# Reading the interface of a minibinder against a DUF2809 protein

The target is a DUF2809 domain-containing protein from Actinomycetes. The site is a largely hydrophobic surface formed by its helices, and the binder, 70 residues long, lays two helices against it.

Target sequence: MGRDPSSLCRYQGVFNVVGGLWPLVNRRSFEWVFGPKADEWLMYTVGGLMASLGWVQLAAGGTAEGHRLARRAGTGAAFTLLTIDLIYVPAGRIRPTYLLDAAMEVGWLLAWFRTPQPGSVSAAMSRVRGRRR

Starting binder: SLEREIFIARAKLAKSSAESIVSQLEALLEKYEEEGPEDYAGPIAFLRQLIPILKDEIREFEEIIAEEEN

The predicted pose of the binder on its target:
């Protein structure tokens, strides 16, 4: 999966916008899949924040700094959601359909791990050693 | 270096998380197929597509970790 940072920001950004807007636009279908939510205000708050994060990621695709920020936000969100899913699905507190989200979050983490980080000291040191040969 | 060790540790954590997901999805698929494949046909079909994708991702994590440890 050799993707560049721009495509990854776009793909994960869309995922976060769509997923975040889902409970805001159609609570009934969201709860039908993921289970009823006692605190609707909290569901809406998380949805809005997730969508806002995705919006930021969509805006990041043009610059190296934007990609770094989108990477930080995207990996942080993915590990957060993954952790929640892995704790609460086995505990029986949330529906097993949340394992679908967990799988998608792992996919985003893999994609970011495969994306090169520019300006690494290791890359500079390898170039110096290779020249010395 | 410390940066390389942190990268490896995070990749291993992500891989272990993915392995946990696969184990739970396989158990869930088995449960749905036993309890009522007609009632759970949509979820069953979805799980059968998802599990192989996630297993491929686990293998990619293994490759990333192996490359960094060498």
């Amino acid at each position: 999966m050799g993707r560049d940072p721009s495509s990854l920001c776009r793909y994960q950004g869309v995922f976060n916008v769509v997923g975040g807007l889902w409970p805001l636009v159609n609570r009934r279908s969201f709860e039908w899949v993921f289970g009823p939510k006692a605190d609707e205000w909290l569901m809406y708050t998380v949805g809005g924040l997730m969508a806002s994060l995705g919006w930021v990621q969509l805006a990041a695709g043009g610059t190296a700094e934007g990609h770094r920020l989108a990477r930080r936000a995207g990996t942080g969100a993915a590990f957060t959601l993954l952790t929640i899913d892995l704790i609460y699905v086995p505990a029986g507190r949330i529906r097993p359909t949340y394992l679908l989200d967990a799988a998608m979050e792992v996919g985003w983490l893999l994609a970011w791990f495969r994306t090169p980080q520019p300006g690494s000291v290791s890359a500079a040191m390898s170039r110096v050693r290779g020249r010395r040969r | 270096s410390l940066e390389r060790e942190i990268f490896i540790a995070r990749a291993k954590l992500a891989k272990s998380s993915a392995e946990s997901i696969v184990s739970q999805l396989e158990a869930l698929l088995e449960k749905y197929e036993e309890e009522g494949p007609e009632d759970y046909a949509g979820p069953i079909a979805f799980l059968r597509q998802l599990i192989p994708i996630l297993k491929d991702e686990i293998r990619e994590f293994e490759e990333i970790i192996a490359e960094e440890e060498n």

Nothing here was measured in a lab: every structure and every outcome is a computed prediction. Each variant is compared with the parent sequence, meaning the best design so far. Swaps are always in the binder, and target residues are labelled as such.

## 1. A11L

Q: A11, on the first helix, rests against target F113. What's the binding verdict on A11L?

A: Unfavorable: weaker binding is predicted. No reliable pose emerges, though leucine may be too bulky for the space beside the ring. The parent sequence stays.

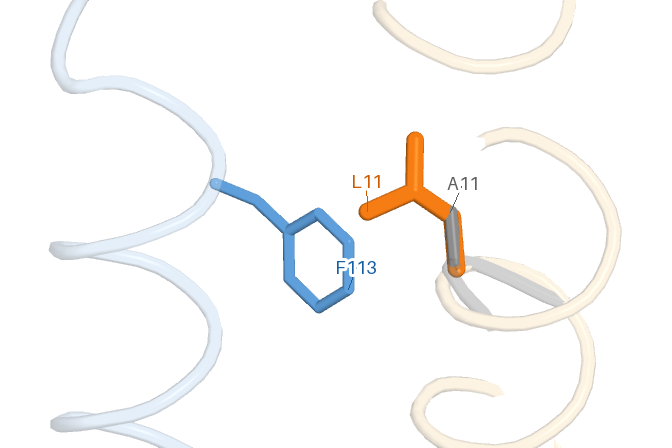
A11L overlaid on the parent's pose near target F113, with the old side chain gray, the new one orange and the target blue. In every panel, a dashed line is a polar contact in that particular model; some don't hold up in repeat predictions, and the text doesn't count them.

## 2. A14L/I21L/Q24K

Q: A14 touches target F79, I21 meets target A102, and Q24 lies against target P90 and L99. Will A14L/I21L/Q24K let the binder engage more strongly?

A: No, less strongly, according to the prediction. The binder's placement is uncertain, and no single swap can be blamed.

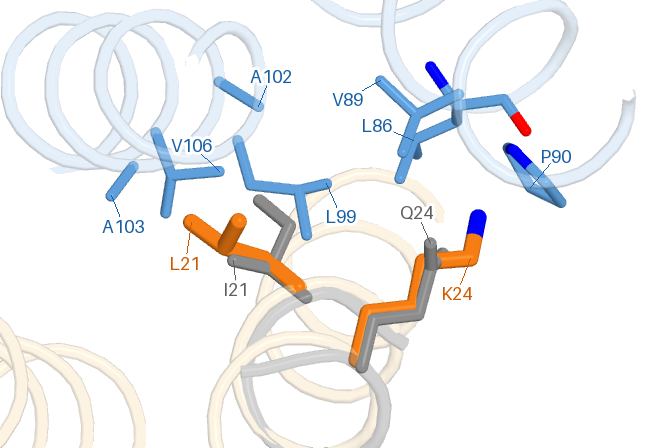
I21L and Q24K overlaid on the parent's pose, near target P90, L99 and A102.

## 3. F7Y/F46V/F61V

Q: F7 contacts target F113, F46 contacts target L100, and F61 spans target V106, L110 and F113. Does F7Y/F46V/F61V impair binding?

A: Yes, predicted binding is impaired. Trading rings for valines plausibly removes useful hydrophobic surface, but there is no dependable pose to check.

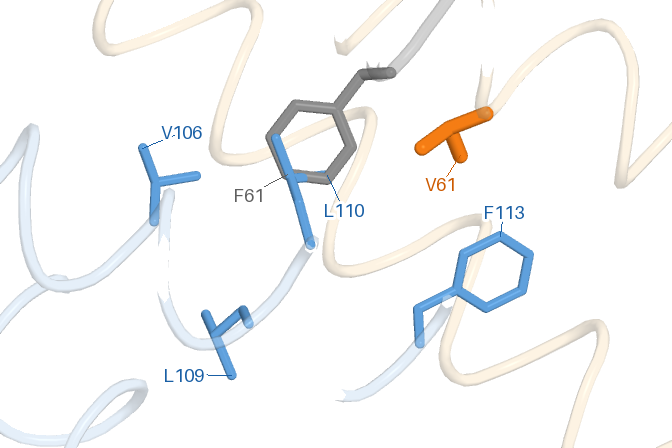
F61V beside target V106, L109, L110 and F113.

## 4. L54A/E57N/I64A

Q: On the second helix, L54 meets target A103, E57 meets target L110, and I64 meets target F113 and R114. Is it true that L54A/E57N/I64A would impair recognition?

A: True, recognition is expected to suffer. The complex is unresolved, but all three side chains shorten and may fall short of the target.

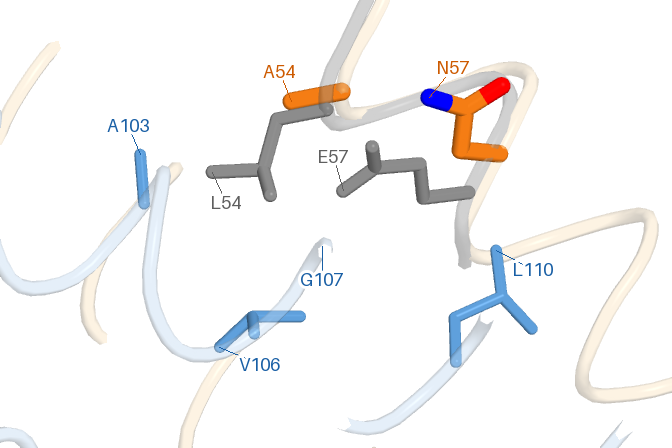
L54A and E57N overlaid on the parent's pose, near target A103, V106 and L110.

## 5. F7V/F46Y/E57D

Q: F7, F46 and E57 sit against target F113, L100 and L110, respectively. What's the verdict on F7V/F46Y/E57D?

A: Unfavorable: modelled binding weakens. Without a trustworthy pose, the contacts cannot say why.

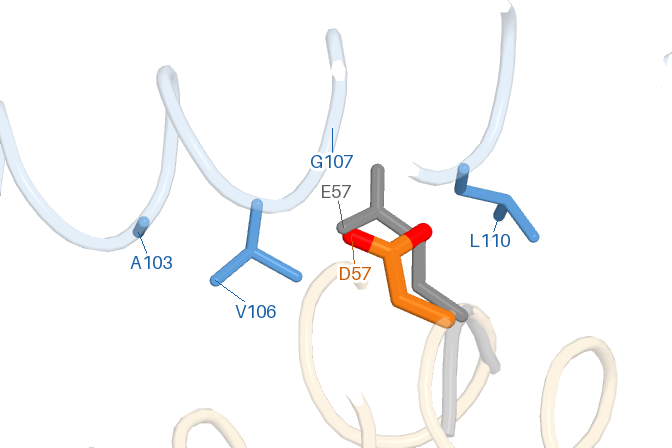
E57D overlaid on the parent's pose, near target V106, G107 and L110.

## 6. F7S/R10A/L54F

Q: F7 and R10 both lean on target F113, while L54 touches target A103. Will F7S/R10A/L54F strengthen engagement?

A: No, predicted engagement is weaker, and the starting design remains the parent sequence. The pose is uncertain, so reduced cover for target F113 and crowding at binder position 54 are only possibilities.

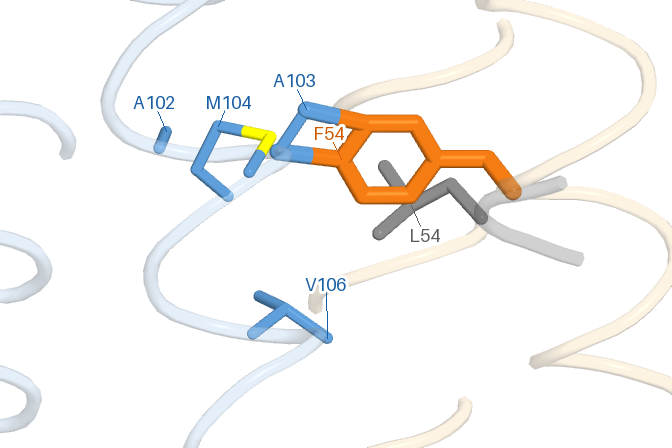
L54F beside target A102, A103, M104 and V106.

## 7. S17M

Q: S17, a small polar residue midway along the first helix, touches target L82. Does S17M impair binding?

A: No, it greatly improves predicted binding, and this variant becomes the parent sequence. M17 reaches across target F79, L82, T83 and L86. Its long, flexible, nonpolar chain probably fills space that serine leaves empty, outweighing a lost contact between F61 and target V106.

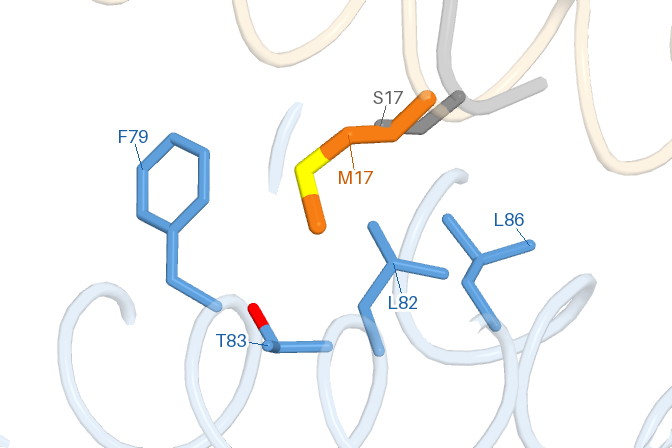
S17M beside target F79, L82, T83 and L86.

## 8. R10T

Q: In the new parent sequence, R10 hydrogen-bonds to target T75 and lies against target F113. R10T would impair recognition: true?

A: True, computed recognition declines. T10 still touches target F113 but loses the hydrogen bond, probably because threonine lacks arginine's reach.

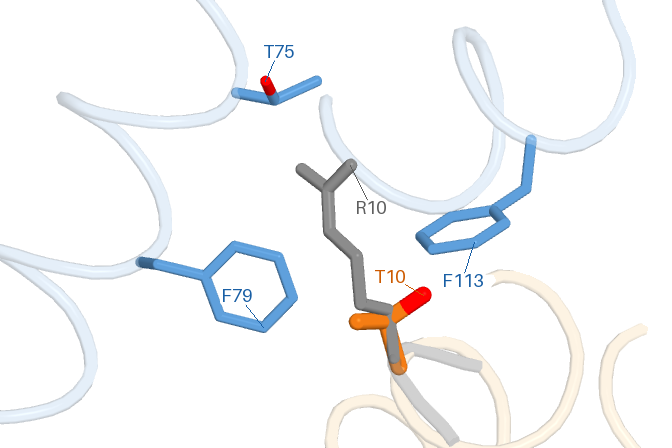
R10T beside target T75, F79 and F113.

## 9. L54Y

Q: L54 now nestles against target A103 and V106. What's the binding verdict on L54Y?

A: Unfavorable: binding is predicted to weaken. Y54 hydrogen-bonds to the backbone of target L99 and A103 and touches target A102 and A103, while its neighbors on the second helix gain contacts. However, I21 loses target L82 and A102, and Q24 loses target L99. The larger ring seems to fit at the first helix's expense.

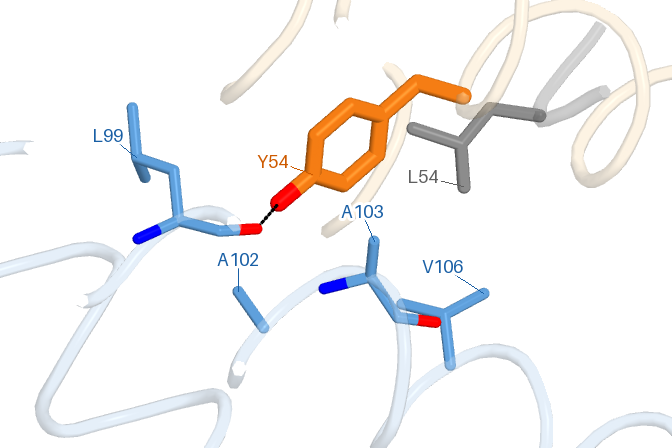
L54Y beside target L99, A102, A103 and V106.

## 10. R10Y

Q: R10 links target T75 and F113. Will R10Y let the binder engage more strongly?

A: No, less strongly, as modelled. Y10 settles against target F79 and F113, but the extra aromatic contact apparently fails to replace the hydrogen bond to target T75.

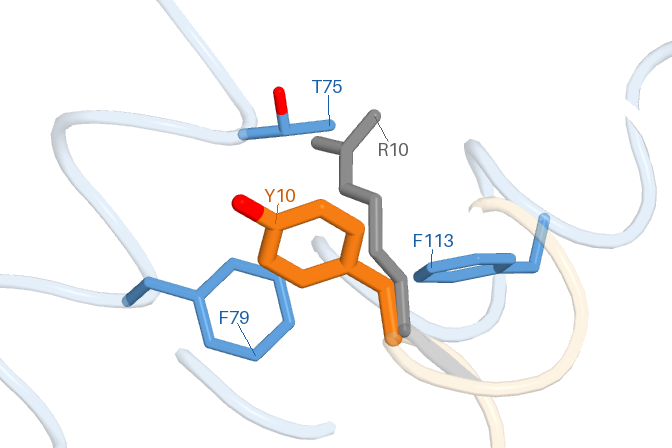
R10Y beside target T75, F79 and F113.

## 11. E3Y/R10L/M17F

Q: E3 only grazes target V121, R10 contacts target T75 and F113, and M17 covers target F79, L82, T83 and L86. Does E3Y/R10L/M17F impair binding?

A: Yes, predicted binding is severely impaired, with no reliable pose. Leucine cannot make arginine's hydrogen bond, and a rigid ring may fit poorly at position 17, but this variant cannot separate those effects.

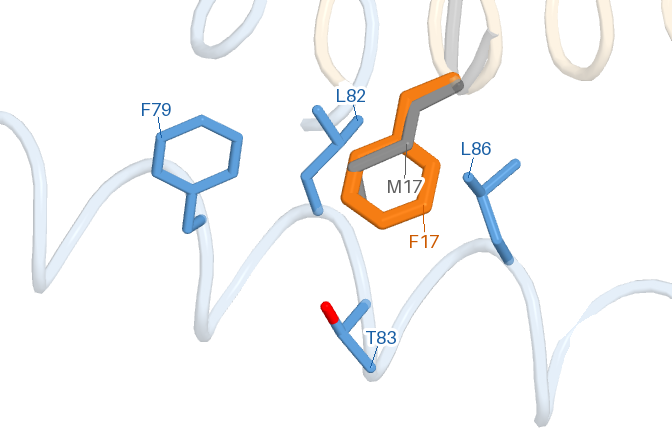
M17F overlaid on the parent's pose, near target F79, L82, T83 and L86.

## 12. A14W

Q: A14 sets its methyl group against target F79. Is it true that A14W would impair recognition?

A: True, and the predicted loss is large. The binder finds no convincing placement. Tryptophan is probably too big for a spot where the two proteins come close.

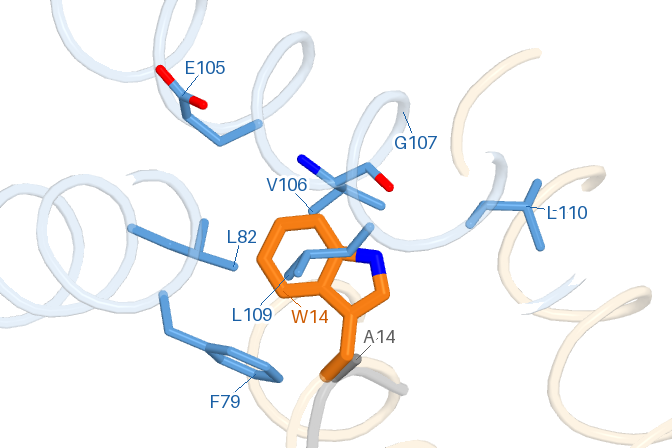
A14W overlaid on the parent's pose, near target F79, L82, V106 and L109.

## 13. A11V/M17L/E57A

Q: A11 touches target F113, M17 spans target F79, L82, T83 and L86, and E57 meets target L110. What's the verdict on A11V/M17L/E57A?

A: Unfavorable: much weaker binding is expected. V11 keeps its contact, but L17 misses target T83, and A57 merely brushes target V106 and L110. A14 gains target F113 and F61 regains target V106. Thinner packing at positions 17 and 57 could contribute to the loss, as could added bulk at 11.

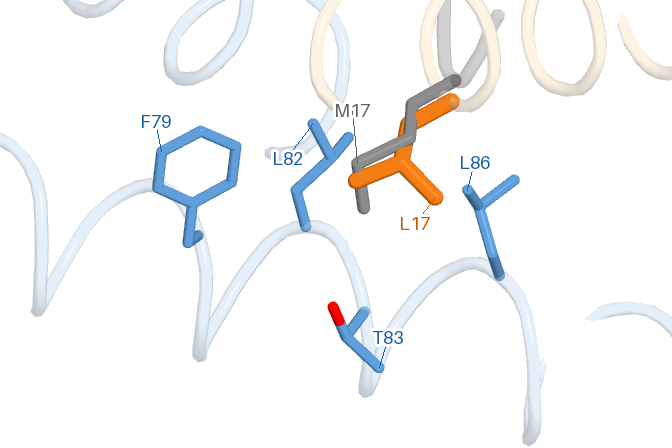
M17L beside target F79, L82, T83 and L86.

## 14. A11S/L13Y/E68P

Q: A11 meets target F113, L13 meets target F79, and E68 makes no lasting target contact. Will A11S/L13Y/E68P strengthen engagement?

A: No, predicted engagement is far weaker, and the pose is unreliable. New hydroxyl groups may suit this greasy surface poorly, and proline may fray the end of the second helix.

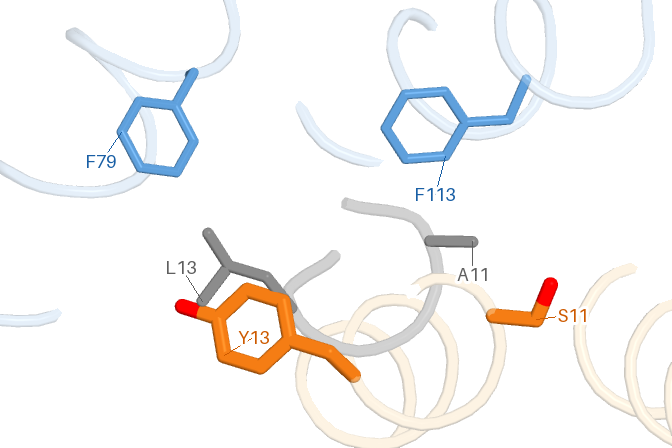
A11S and L13Y beside target F79 and F113.

## 15. R10L

Q: R10 hydrogen-bonds to target T75 while resting on target F113. Does R10L alone impair binding?

A: Yes, computed binding drops sharply, leaving no dependable pose. Losing the hydrogen bond is a likely factor, though it does not explain why leucine fares worse than threonine or tyrosine.

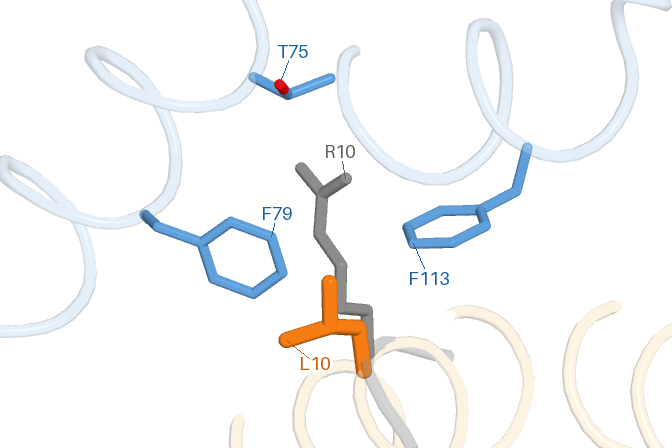
R10L overlaid on the parent's pose, near target T75, F79 and F113.

## 16. F61Y

Q: F61 lies across target L109, L110 and F113. F61Y would impair recognition: true?

A: True, modelled recognition is impaired. Y61 hydrogen-bonds to the backbone of target V106 and L110 and touches target V106, L110 and F113. It gives up target L109, however, and L54 loses target V106. The new bonds may not repay the cost of burying a hydroxyl and shifting the packing.

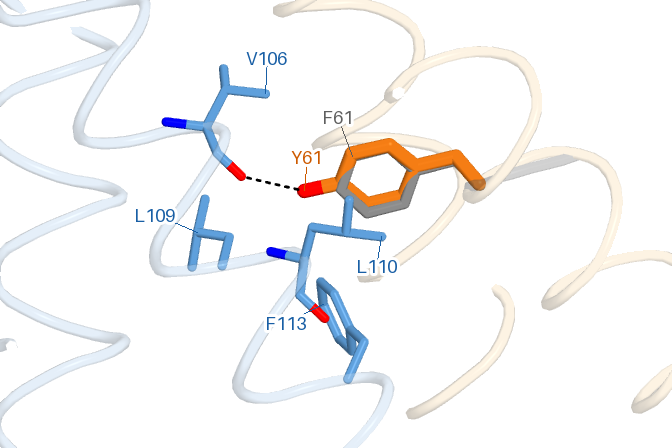
F61Y beside target V106, L109, L110 and F113.

## 17. F7Y/L50F/E57I

Q: F7, L50 and E57 touch target F113, A103 and L110, respectively. What's the binding verdict on F7Y/L50F/E57I?

A: Unfavorable: weaker binding is predicted, so the parent sequence still carries only S17M. All three positions keep their partners, Y7 adds a hydrogen bond to the backbone of target F113, and F50 reaches target L100. Meanwhile, I21 trades target L86 for target V106, which L54 loses. That rearrangement may offset the gains, but the responsible swap is unknown.

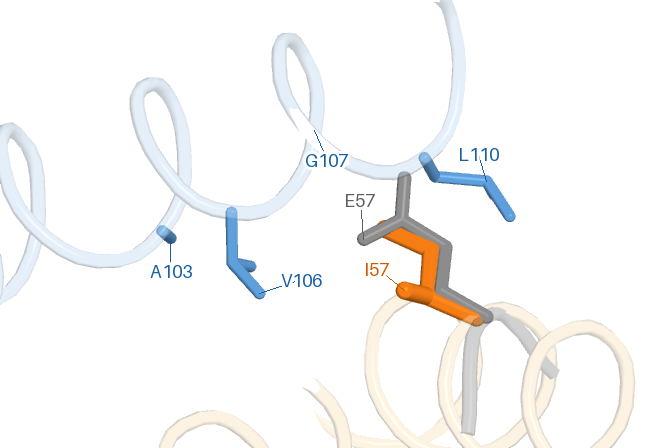
E57I beside target A103, V106, G107 and L110.

## 18. S20R/I21V/E30R

Q: S20 skims target L86, I21 contacts target L82, L86 and A102, and E30 has no consistent partner on the target. Will S20R/I21V/E30R let the binder engage more strongly?

A: Yes, far more strongly in the prediction, and all three swaps are kept. R20 lies against target L86, V21 retains target L86 and A102, and R30 remains without a steady contact. Elsewhere, A14 gains target L109, L28 gains target P96, and Q24 hydrogen-bonds to the backbone of target L86. Arginine's long stem and the smaller valine may together seat the first helix more closely, although no swap is tested alone.

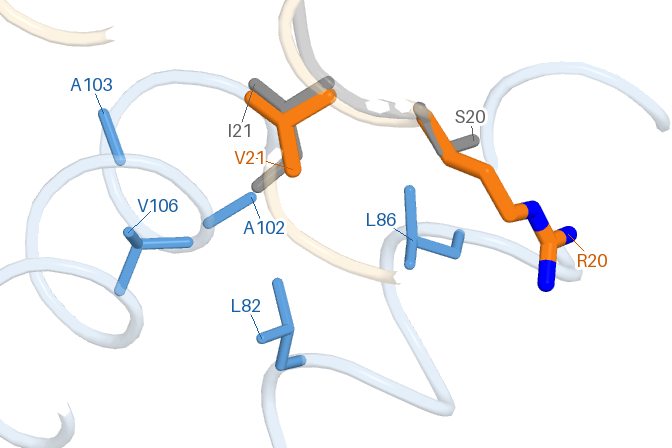
S20R and I21V beside target L82, L86 and A102.

## What this target wants

The best design overall carries S17M/S20R/I21V/E30R. It ranks far above the start, with a confidently predicted interface.

Final binder: SLEREIFIARAKLAKSMAERVVSQLEALLRKYEEEGPEDYAGPIAFLRQLIPILKDEIREFEEIIAEEEN

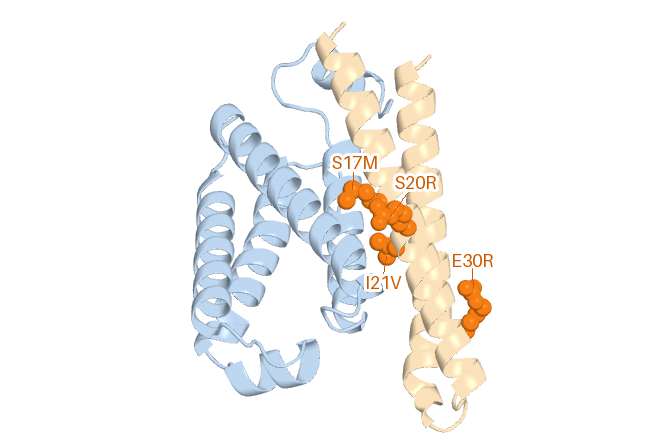
The final complex, with the target pale blue, the binder pale orange and side chains that differ from the start as orange spheres.

The predictions favor a close-fitting, mostly hydrophobic face. On the binder's first helix, the clearest preference is flexible methionine at 17, covering target F79, L82, T83 and L86. Position 10 favors arginine, long enough to reach target T75 while leaning on target F113. Positions 11 and 14 do best as small alanines. R20, V21 and R30 are favored as a set, with Q24 bonding to the target backbone nearby.

On the second helix, the favored design keeps nonpolar F46, L50, L54, F61 and I64 along the target surface from L100 to R114. E57 rests on target L110, and E60 forms a salt bridge with target R114. Of these positions, only 54 and 61 are tested individually.

The predictions argue against bulk at 11 or 14, replacing R10, and tyrosine at 54 or 61. On this surface, extra hydrogen bonds do not appear to pay when they disturb the packing around them.